Minibinder changes at a helical face of a JAB1/MPN/MOV34 domain

A tyrosine on a helix of the target stands out at this site, with side chains from the binder's first and third helices gathered around its ring. The target is a JAB1/MPN/MOV34 metalloenzyme domain-containing protein from Candidatus Lokiarchaeota archaeon. All structures and binding outcomes here are computed, so they are plausible guesses rather than measurements.

Target sequence: MNVYSRIKIRRSHLNILNEWALECAPMEAPALLVGKVETKNNGELIAIVSDVYPMPNIEQSTVRFQIDPEEYYKIFQAAEEENKLIVGIFHSHPMEAKPSGVDLPFMKLHGNIWVILSTTQQENRLKAYQYINDRLNKIKIEIVE

Starting minibinder, 63 residues: MKKKKLSKKIQKFIRKILKHFSSINGEMFEKIIDEFLNEVSDDDDESDDEKMRKFLKIIFKLF

Co-folded model of the target and the binder:
């Protein structure tokens, strides 16, 4: 497994994700982040998001989310056809932008970037993480205009 | 052996999914494959697409 150093997200995509999170609040609002990965000289990865897909939360919960595996499959296959990957998972919290205990099993499975937006904080609302090598790493978010 | 009944397309998909879900170990893999083969062996002929969807659903049950 490789460590990500940052994730590049367009402002237009962040606007979509923010509107989705507000629409669903206080329920958690998940989305899939699709794009490409560049490898730095030191082997670290940079995720470049090209598409965002808001997903229904089939749990309809304020403390957890689940994504329909049928929808996940569709997006995984569509990305493959364009030589892209699901590079990360977004979801919103009605509390701090930090992984919860219920998030950790999915984070351990995926090993990709997790982008979390708080719908209630005024500052530090958007954070990114990767769980890798038994550690939770913070990932830099670079907003592309 | 059992793997000879799976199309090349499905085998390639399985490898991609296991690479994508990096924490699936050998014991988890054996359980996933056993459940998958049981589900496809009991059905009418299914498309590769339907089989691949079943495989992913089994993984999601782990979480």
């Amino acid at each position: 497994m490789n460590v990500y150093s940052r994730i590049k997200i367009r402002r237009s995509h962040l606007n979509i994700l923010n509107e989705w999170a507000l629409e669903c609040a206080p329920m958690e609002a998940p989305a899939l982040l699709v794009g490409k990965v560049e490898t730095k000289n030191n082997g670290e990865l940079i995720a470049i998001v090209s598409d965002v897909y808001p997903m229904p939360n089939i749990e309809q919960s304020t403390v957890r989310f689940q994504i329909d595996p049928e929808e996940y499959y569709k997006i995984f296959q569509a990305a493959e056809e364009e030589n892209k990957l699901i590079v990360g998972i977004f979801h919103s919290h009605p509390m701090e932008a930090k992984p919860s205990g219920v998030d950790l099993p999915f984070m351990k499975l995926h090993g990709n970037i997790w982008v979390i937006l708080s719908t209630t904080q005024q500052e530090n609302r958007l954070k990114a993480y990767q769980y890798i090598n038994d550690r939770l790493n913070k990932i830099k978010i670079e907003i592309v205009e | 052996m059992k793997k000879k009944k799976l199309s090349k397309k499905i085998q390639k998909f399985i490898r991609k999914i296991l690479k994508h879900f990096s924490s699936i170990n050998g014991e988890m893999f054996e359980k996933i494959i056993d459940e998958f083969l049981n589900e496809v062996s009991d059905d009418d002929d299914e498309s590769d697409d339907e089989k691949m969807r079943k495989f992913l659903k089994i993984i999601f049950k782990l979480f």

That tyrosine is target Tyr73. Each candidate is built on the incumbent, the best design so far, and compared with it. All changes are to binder residues.

The first candidate is Arg53→Ile, in the third helix. The arginine lies against target Glu70 and Tyr73 and forms a salt bridge with Glu70. Upon this change, the complex is predicted to form more readily. Isoleucine keeps both packing partners, although the salt bridge goes, as does the one from binder Lys57. A compact hydrophobic group probably suits the tyrosine ring better than a flexible, charged one. Ile53 is carried forward.

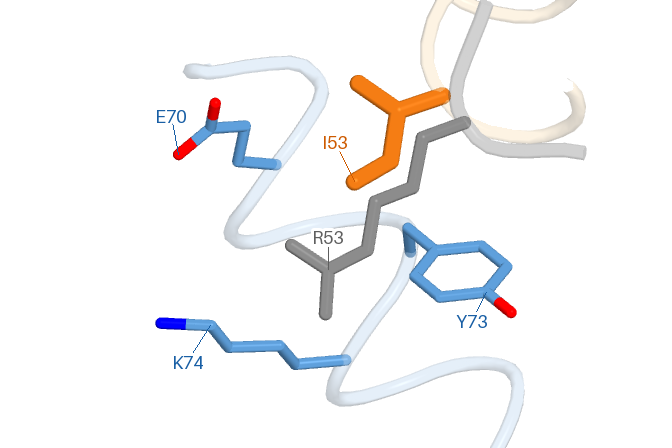
Arg53→Ile, with the old side chain in gray, the new one in orange, and target Glu70, Tyr73 and Lys74 in blue. In every panel, a dashed line is a polar contact in that particular model; the description keeps to bonds found in a majority of the models.

Next is Phe13→Tyr/Ile24→Asp/Ile53→Lys/Phe60→Tyr. Phe13 touches target Tyr73 and Phe76, Ile24 meets target Leu109, Ile53 meets target Glu70 and Tyr73, and Phe60 covers target Ile67, Pro69 and Tyr72. The predicted verdict is greatly reduced binding. No reliable bound arrangement emerges. Each change makes a hydrophobic contact more polar, a plausible cause, but none can be blamed individually.

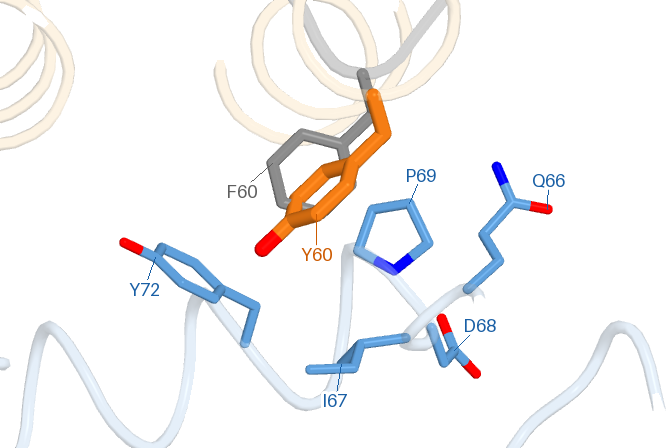
Phe60→Tyr beside target Ile67, Pro69 and Tyr72.

Phe60→Pro replaces the third-helix ring that covers target Ile67, Pro69 and Tyr72. The computed effect on binding is strongly negative. Again the binder cannot be placed with confidence. Proline removes the aromatic surface and lacks the backbone NH that a helix uses, so both packing and fold may suffer.

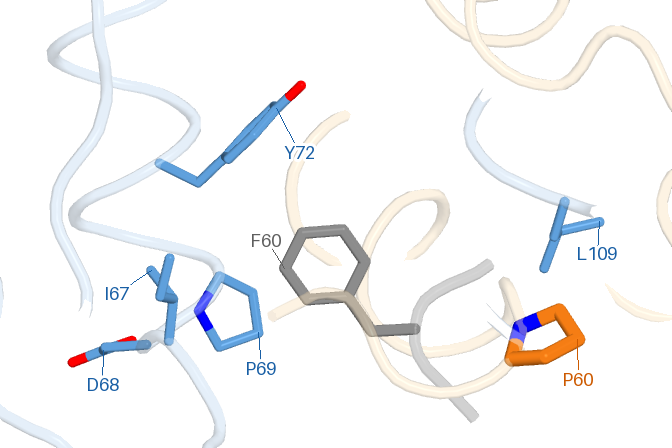
Phe60→Pro with target Ile67, Pro69, Tyr72 and Leu109.

His20→Tyr alters the first helix, where histidine touches target Phe76, Leu85, Ile86 and His110 and hydrogen bonds to the backbone at Ile86 and Gly111. Once assessed, the candidate is predicted to outperform the incumbent. Tyrosine preserves those hydrogen bonds and trades target Leu85 for Asn112. Its longer ring may fill the space better while still offering a polar tip. Tyr20 joins Ile53 in the incumbent.

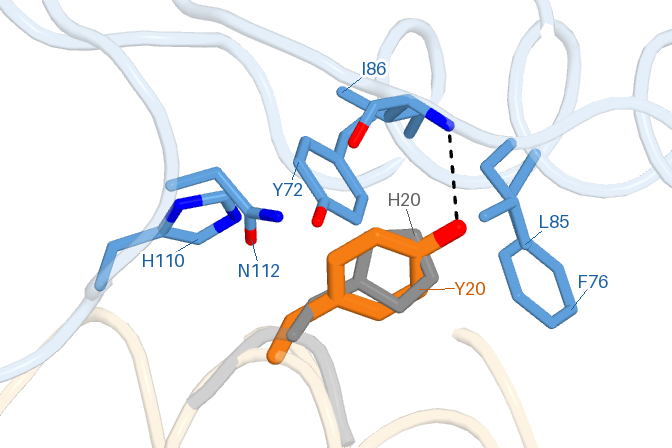
His20→Tyr among target Phe76, Leu85, Ile86, His110 and Asn112.

Phe21→Leu changes the adjoining loop residue, which rests on target Leu109 and His110. Predicted affinity after the change: sharply reduced. Leucine retains only Leu109, and binder Tyr20 loses its packing and hydrogen bond with target Ile86. The phenyl ring seems both to reach His110 and to help seat its neighbor.

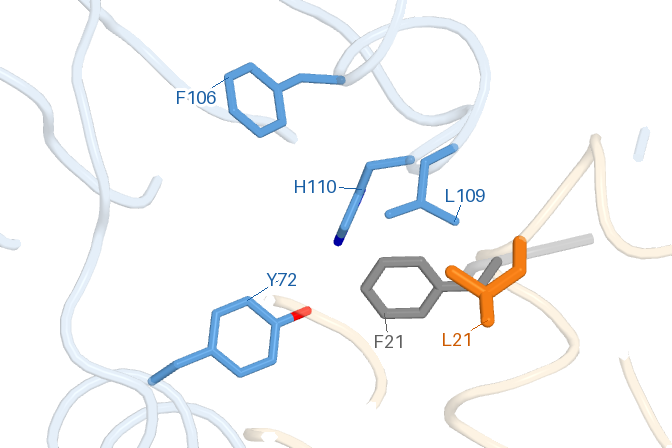
Phe21→Leu near target Tyr72, Phe106, Leu109 and His110.

Lys57→Arg exchanges a third-helix side chain lying against target Pro69. Upon this change, the modelled complex forms about as readily. Arginine makes the same contact, suggesting that either aliphatic stem can serve. The incumbent keeps lysine.

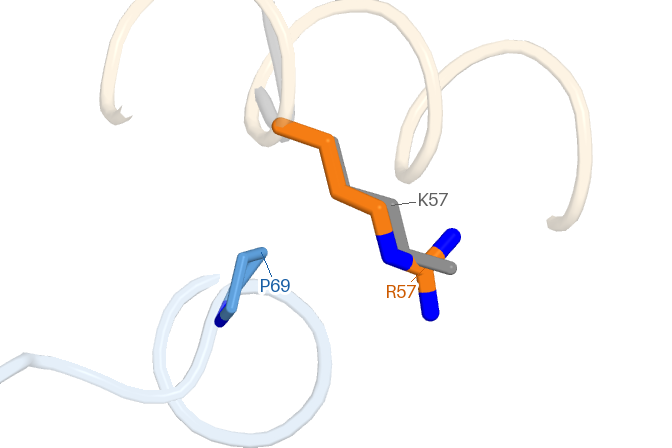
Lys57→Arg beside target Pro69.

Lys16→Arg is in the first helix, where lysine touches target Phe76 and Glu80 and pairs with the latter's charge. The computed verdict is essentially unchanged binding. Arginine loses the packing against Glu80 but retains the salt bridge and the Phe76 contact, so either cation appears adequate. Lys16 stays.

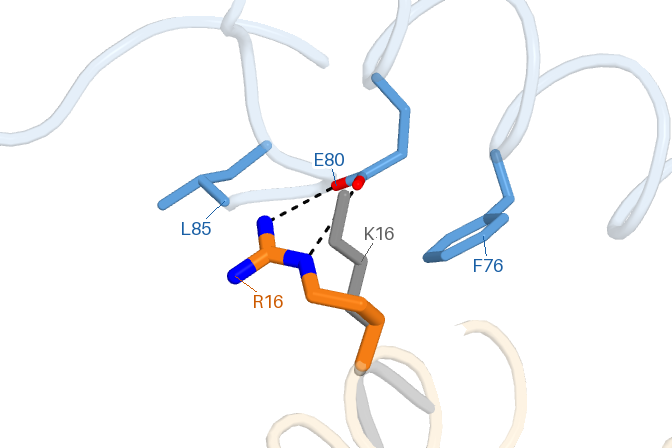
Lys16→Arg with target Phe76, Glu80 and Leu85.

Ile17→Trp replaces another first-helix contact with target Phe76. The expected effect on binding is strongly negative. Tryptophan meets target Leu109 instead, while binder Ile59 and Phe60 pick up contacts with target Leu109 and Gln66, respectively. The indole may be too large for the original space, forcing the interface to shift.

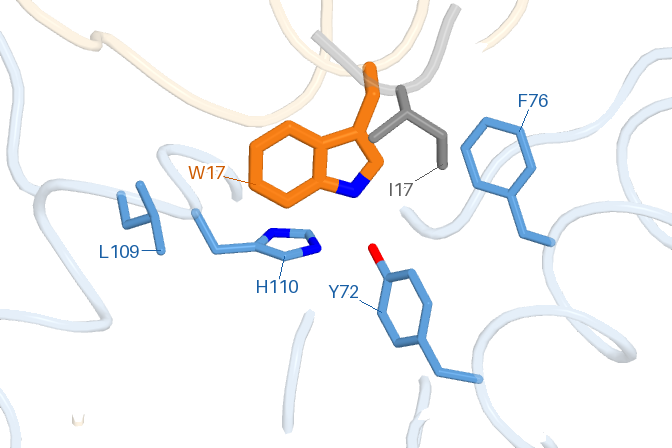
Ile17→Trp among target Tyr72, Phe76, Leu109 and His110.

Leu56→Tyr changes the third-helix residue nestled against target Tyr72 and Tyr73. On assessment, predicted binding falls far below the incumbent's. The new ring touches the same partners, so the contacts do not explain the loss. Crowding or a poorly accommodated hydroxyl is possible.

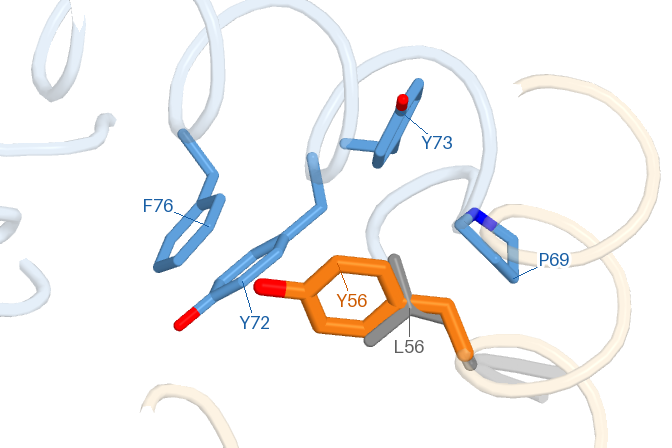
Leu56→Tyr with target Pro69, Tyr72, Tyr73 and Phe76.

Ile17→Phe returns to the isoleucine on target Phe76. Modelled affinity after the change: much reduced. The ring keeps Phe76 and adds target Tyr72, but binder Lys16 leaves Phe76 and binder Leu62 leaves target Leu109. As with tryptophan, aromatic bulk here seems to disturb the surrounding fit.

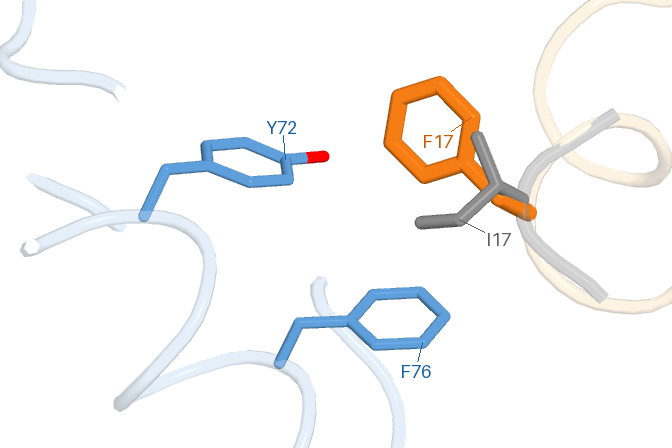
Ile17→Phe beside target Tyr72 and Phe76.

The next candidate combines Lys12→Glu/Lys51→Ile/Lys57→Arg/Phe63→Val. Lys12 and Lys51 have no lasting target contact, and Lys57 touches target Pro69. Terminal Phe63 lies on target Phe106 and Leu109, with a backbone hydrogen bond to target Arg64. Upon these changes, the complex is expected to form about as readily. Val63 keeps the packing without that bond, Arg57 stays on Pro69, and binder Phe60 gains target Phe106. A smaller hydrophobe may suffice at the terminus. The incumbent stands.

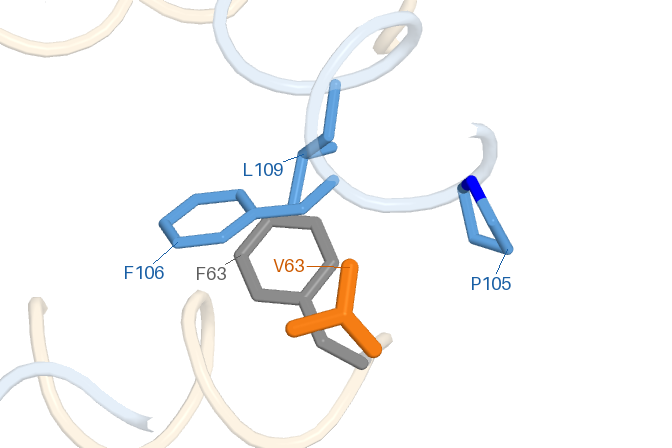
Phe63→Val with target Pro105, Phe106 and Leu109.

In Lys16→Asp/Ser23→Met/Leu56→Phe/Lys57→Asp, the old residues supply, in order, the salt bridge to target Glu80, a hydrogen bond to the target Lys108 backbone, packing on target Tyr72 and Tyr73, and contact with target Pro69. The predicted verdict is much weaker binding. Asp16 has no stable partner, Met23 touches Lys108 without the hydrogen bond, Phe56 spreads to target Pro69 and Phe76, and Asp57 remains on Pro69. Repulsion from Glu80 and crowding at position 56 are plausible but cannot be separated.

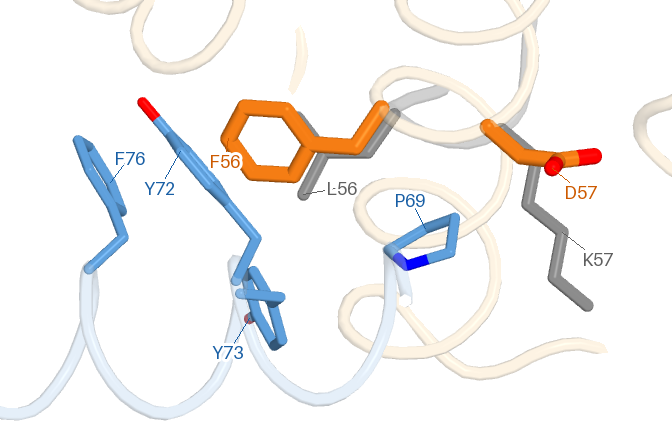
Leu56→Phe/Lys57→Asp with target Pro69, Tyr72, Tyr73 and Phe76.

Leu56→Ala shortens the side chain lying on target Tyr72 and Tyr73. The modelled effect on binding is strongly negative. Alanine only grazes target Pro69 and Tyr73, and binder Phe60 loses target Ile67. Taken with the tyrosine result, this suggests a space closely matched to leucine.

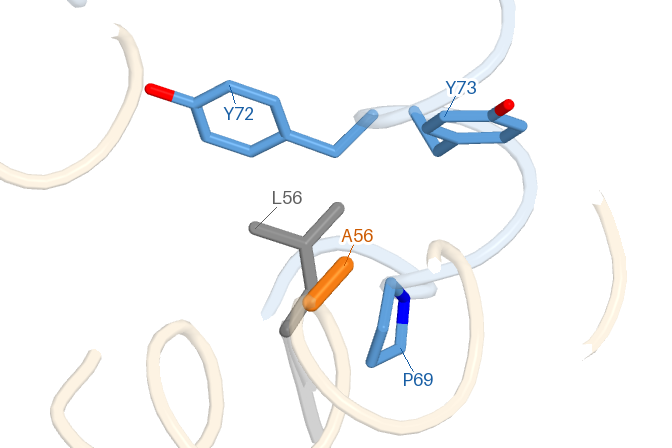
Leu56→Ala near target Pro69, Tyr72 and Tyr73.

Phe13→Ile/Tyr20→Arg/Phe21→Ser/Leu56→Ile spans the site. Phe13 and Leu56 lie along the target's aromatic helix face, Tyr20 bonds to the target backbone at Ile86 and Gly111, and Phe21 covers target Leu109 and His110. Assessed together, the changes leave the binder far behind the incumbent in predicted binding. Ile13 loses target Tyr73, Arg20 trades its backbone bonds for a salt bridge to target Glu80, Ser21 bonds to the Leu109 backbone, and Ile56 adds target Pro69. The new polar links apparently cannot repay the lost aromatic packing.

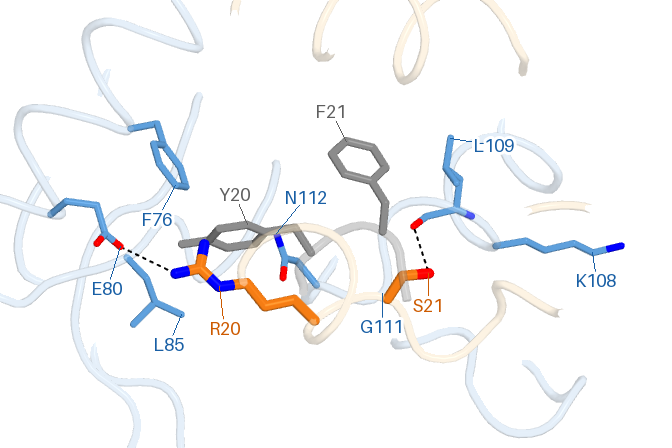
Tyr20→Arg/Phe21→Ser among target Phe76, Glu80, Leu85 and Leu109.

Tyr20→Arg/Ser22→Gln/Asp49→Met/Ile53→Val follows. Tyr20 sits among target Phe76, Ile86, His110 and Asn112, and Ser22 brushes target Met1 and Leu109. Asp49 hydrogen bonds to target Tyr73, which Ile53 also touches. Predicted affinity after these changes: greatly reduced. Arg20 keeps the backbone bonds but packs only against target Leu85, and Met49 loses the Tyr73 hydrogen bond. Gln22 gains a backbone bond to Leu109, while Val53 keeps isoleucine's partners. The losses at 20 and 49 may both contribute.

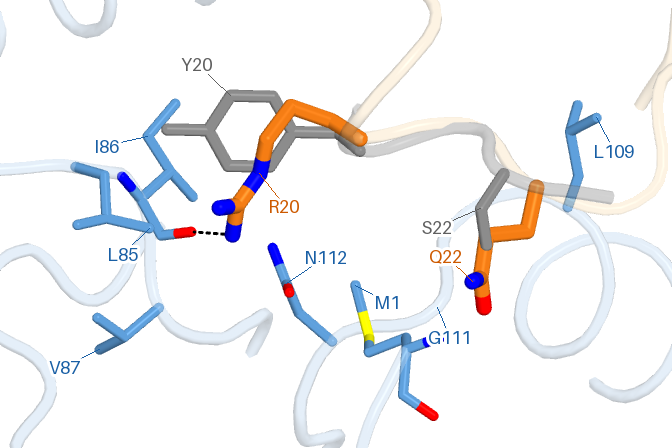
Tyr20→Arg/Ser22→Gln with target Met1, Leu85, Ile86, Leu109 and Gly111.

Ile53→Tyr replaces the contact with target Glu70 and Tyr73. Upon this change, the complex is predicted to form less readily. The ring lies on target Pro69 and Glu70 and no longer meets Tyr73, perhaps because it cannot fit where isoleucine sits.

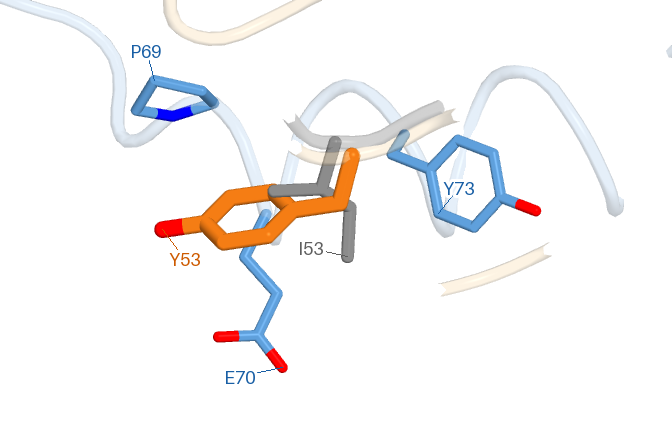
Ile53→Tyr beside target Pro69, Glu70 and Tyr73.

Another candidate is Ile17→Leu/Ser22→Pro/Asp43→Asn/Phe63→Val. Ile17 touches target Phe76, Ser22 skims target Met1 and Leu109, loop residue Asp43 has no persistent partner, and Phe63 covers target Phe106 and Leu109. The computed verdict is improved binding. Leu17 keeps Phe76, Pro22 settles against target Met1 and Gly111, and Asn43 stays free. Val63 adds target Pro105 but drops the bond to target Arg64, and binder Phe60 gains Phe106. Proline may stiffen the loop while adding contact, though its contribution is not isolated. All four changes are carried forward.

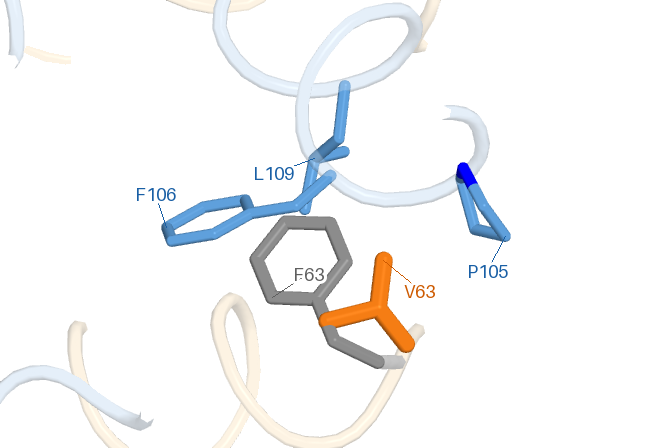
Phe63→Val beside target Pro105, Phe106 and Leu109.

Ile53→Ala trims the side chain on target Glu70 and Tyr73 in this new incumbent. The predicted effect on binding is negative. Alanine reaches only Glu70, and contacts shift elsewhere, with binder Phe13 leaving target Phe76. A methyl group is probably too short to cover Tyr73. Ile53 stays.

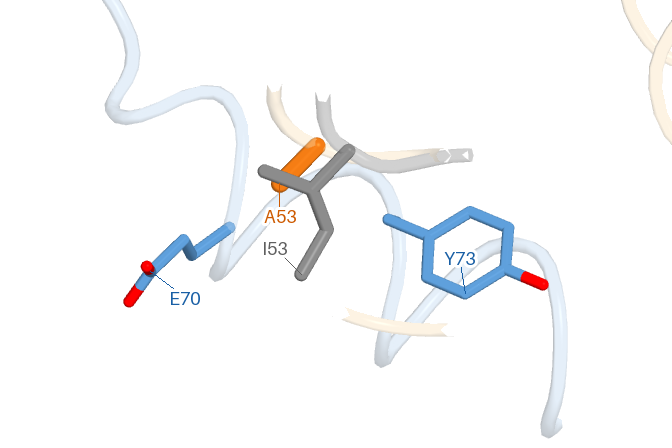
Ile53→Ala with target Glu70 and Tyr73.

The best design overall carries Ile17→Leu/His20→Tyr/Ser22→Pro/Asp43→Asn/Arg53→Ile/Phe63→Val. It is predicted to bind far better than the start, and its interface is modelled with confidence.

Final sequence: MKKKKLSKKIQKFIRKLLKYFPSINGEMFEKIIDEFLNEVSDNDDESDDEKMIKFLKIIFKLV

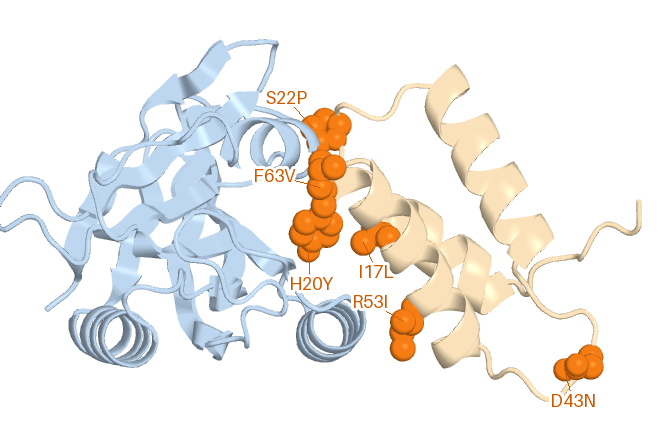
The whole final complex, with the target pale blue, the binder pale orange, and side chains that differ from the start as orange spheres.

The predictions favor closely sized hydrophobic side chains against the target helix bearing Pro69, Tyr72, Tyr73 and Phe76. On the binder, that means leucine at 56, isoleucine at 53, and leucine or isoleucine at 17, flanked by phenylalanines at 13 and 60. Around target Ile86 and the Leu109 to Asn112 loop, they favor binder Tyr20, which combines ring packing with backbone hydrogen bonds, supported by Phe21. Proline at 22 and valine at 63 fit too, although the evidence comes only from combined changes.

At the edges, lysine and arginine serve about equally at binder position 16, facing target Glu80, and at 57. The hydrogen bonds from binder Ser23 and Asp49 seem worth keeping, though neither is tested alone. The predictions argue against aromatic rings at 17, tyrosine or alanine at 53 and 56, leucine at 21 and proline at 60. Less directly, they argue against making the hydrophobic contacts polar, even when a new salt bridge or hydrogen bond comes in exchange.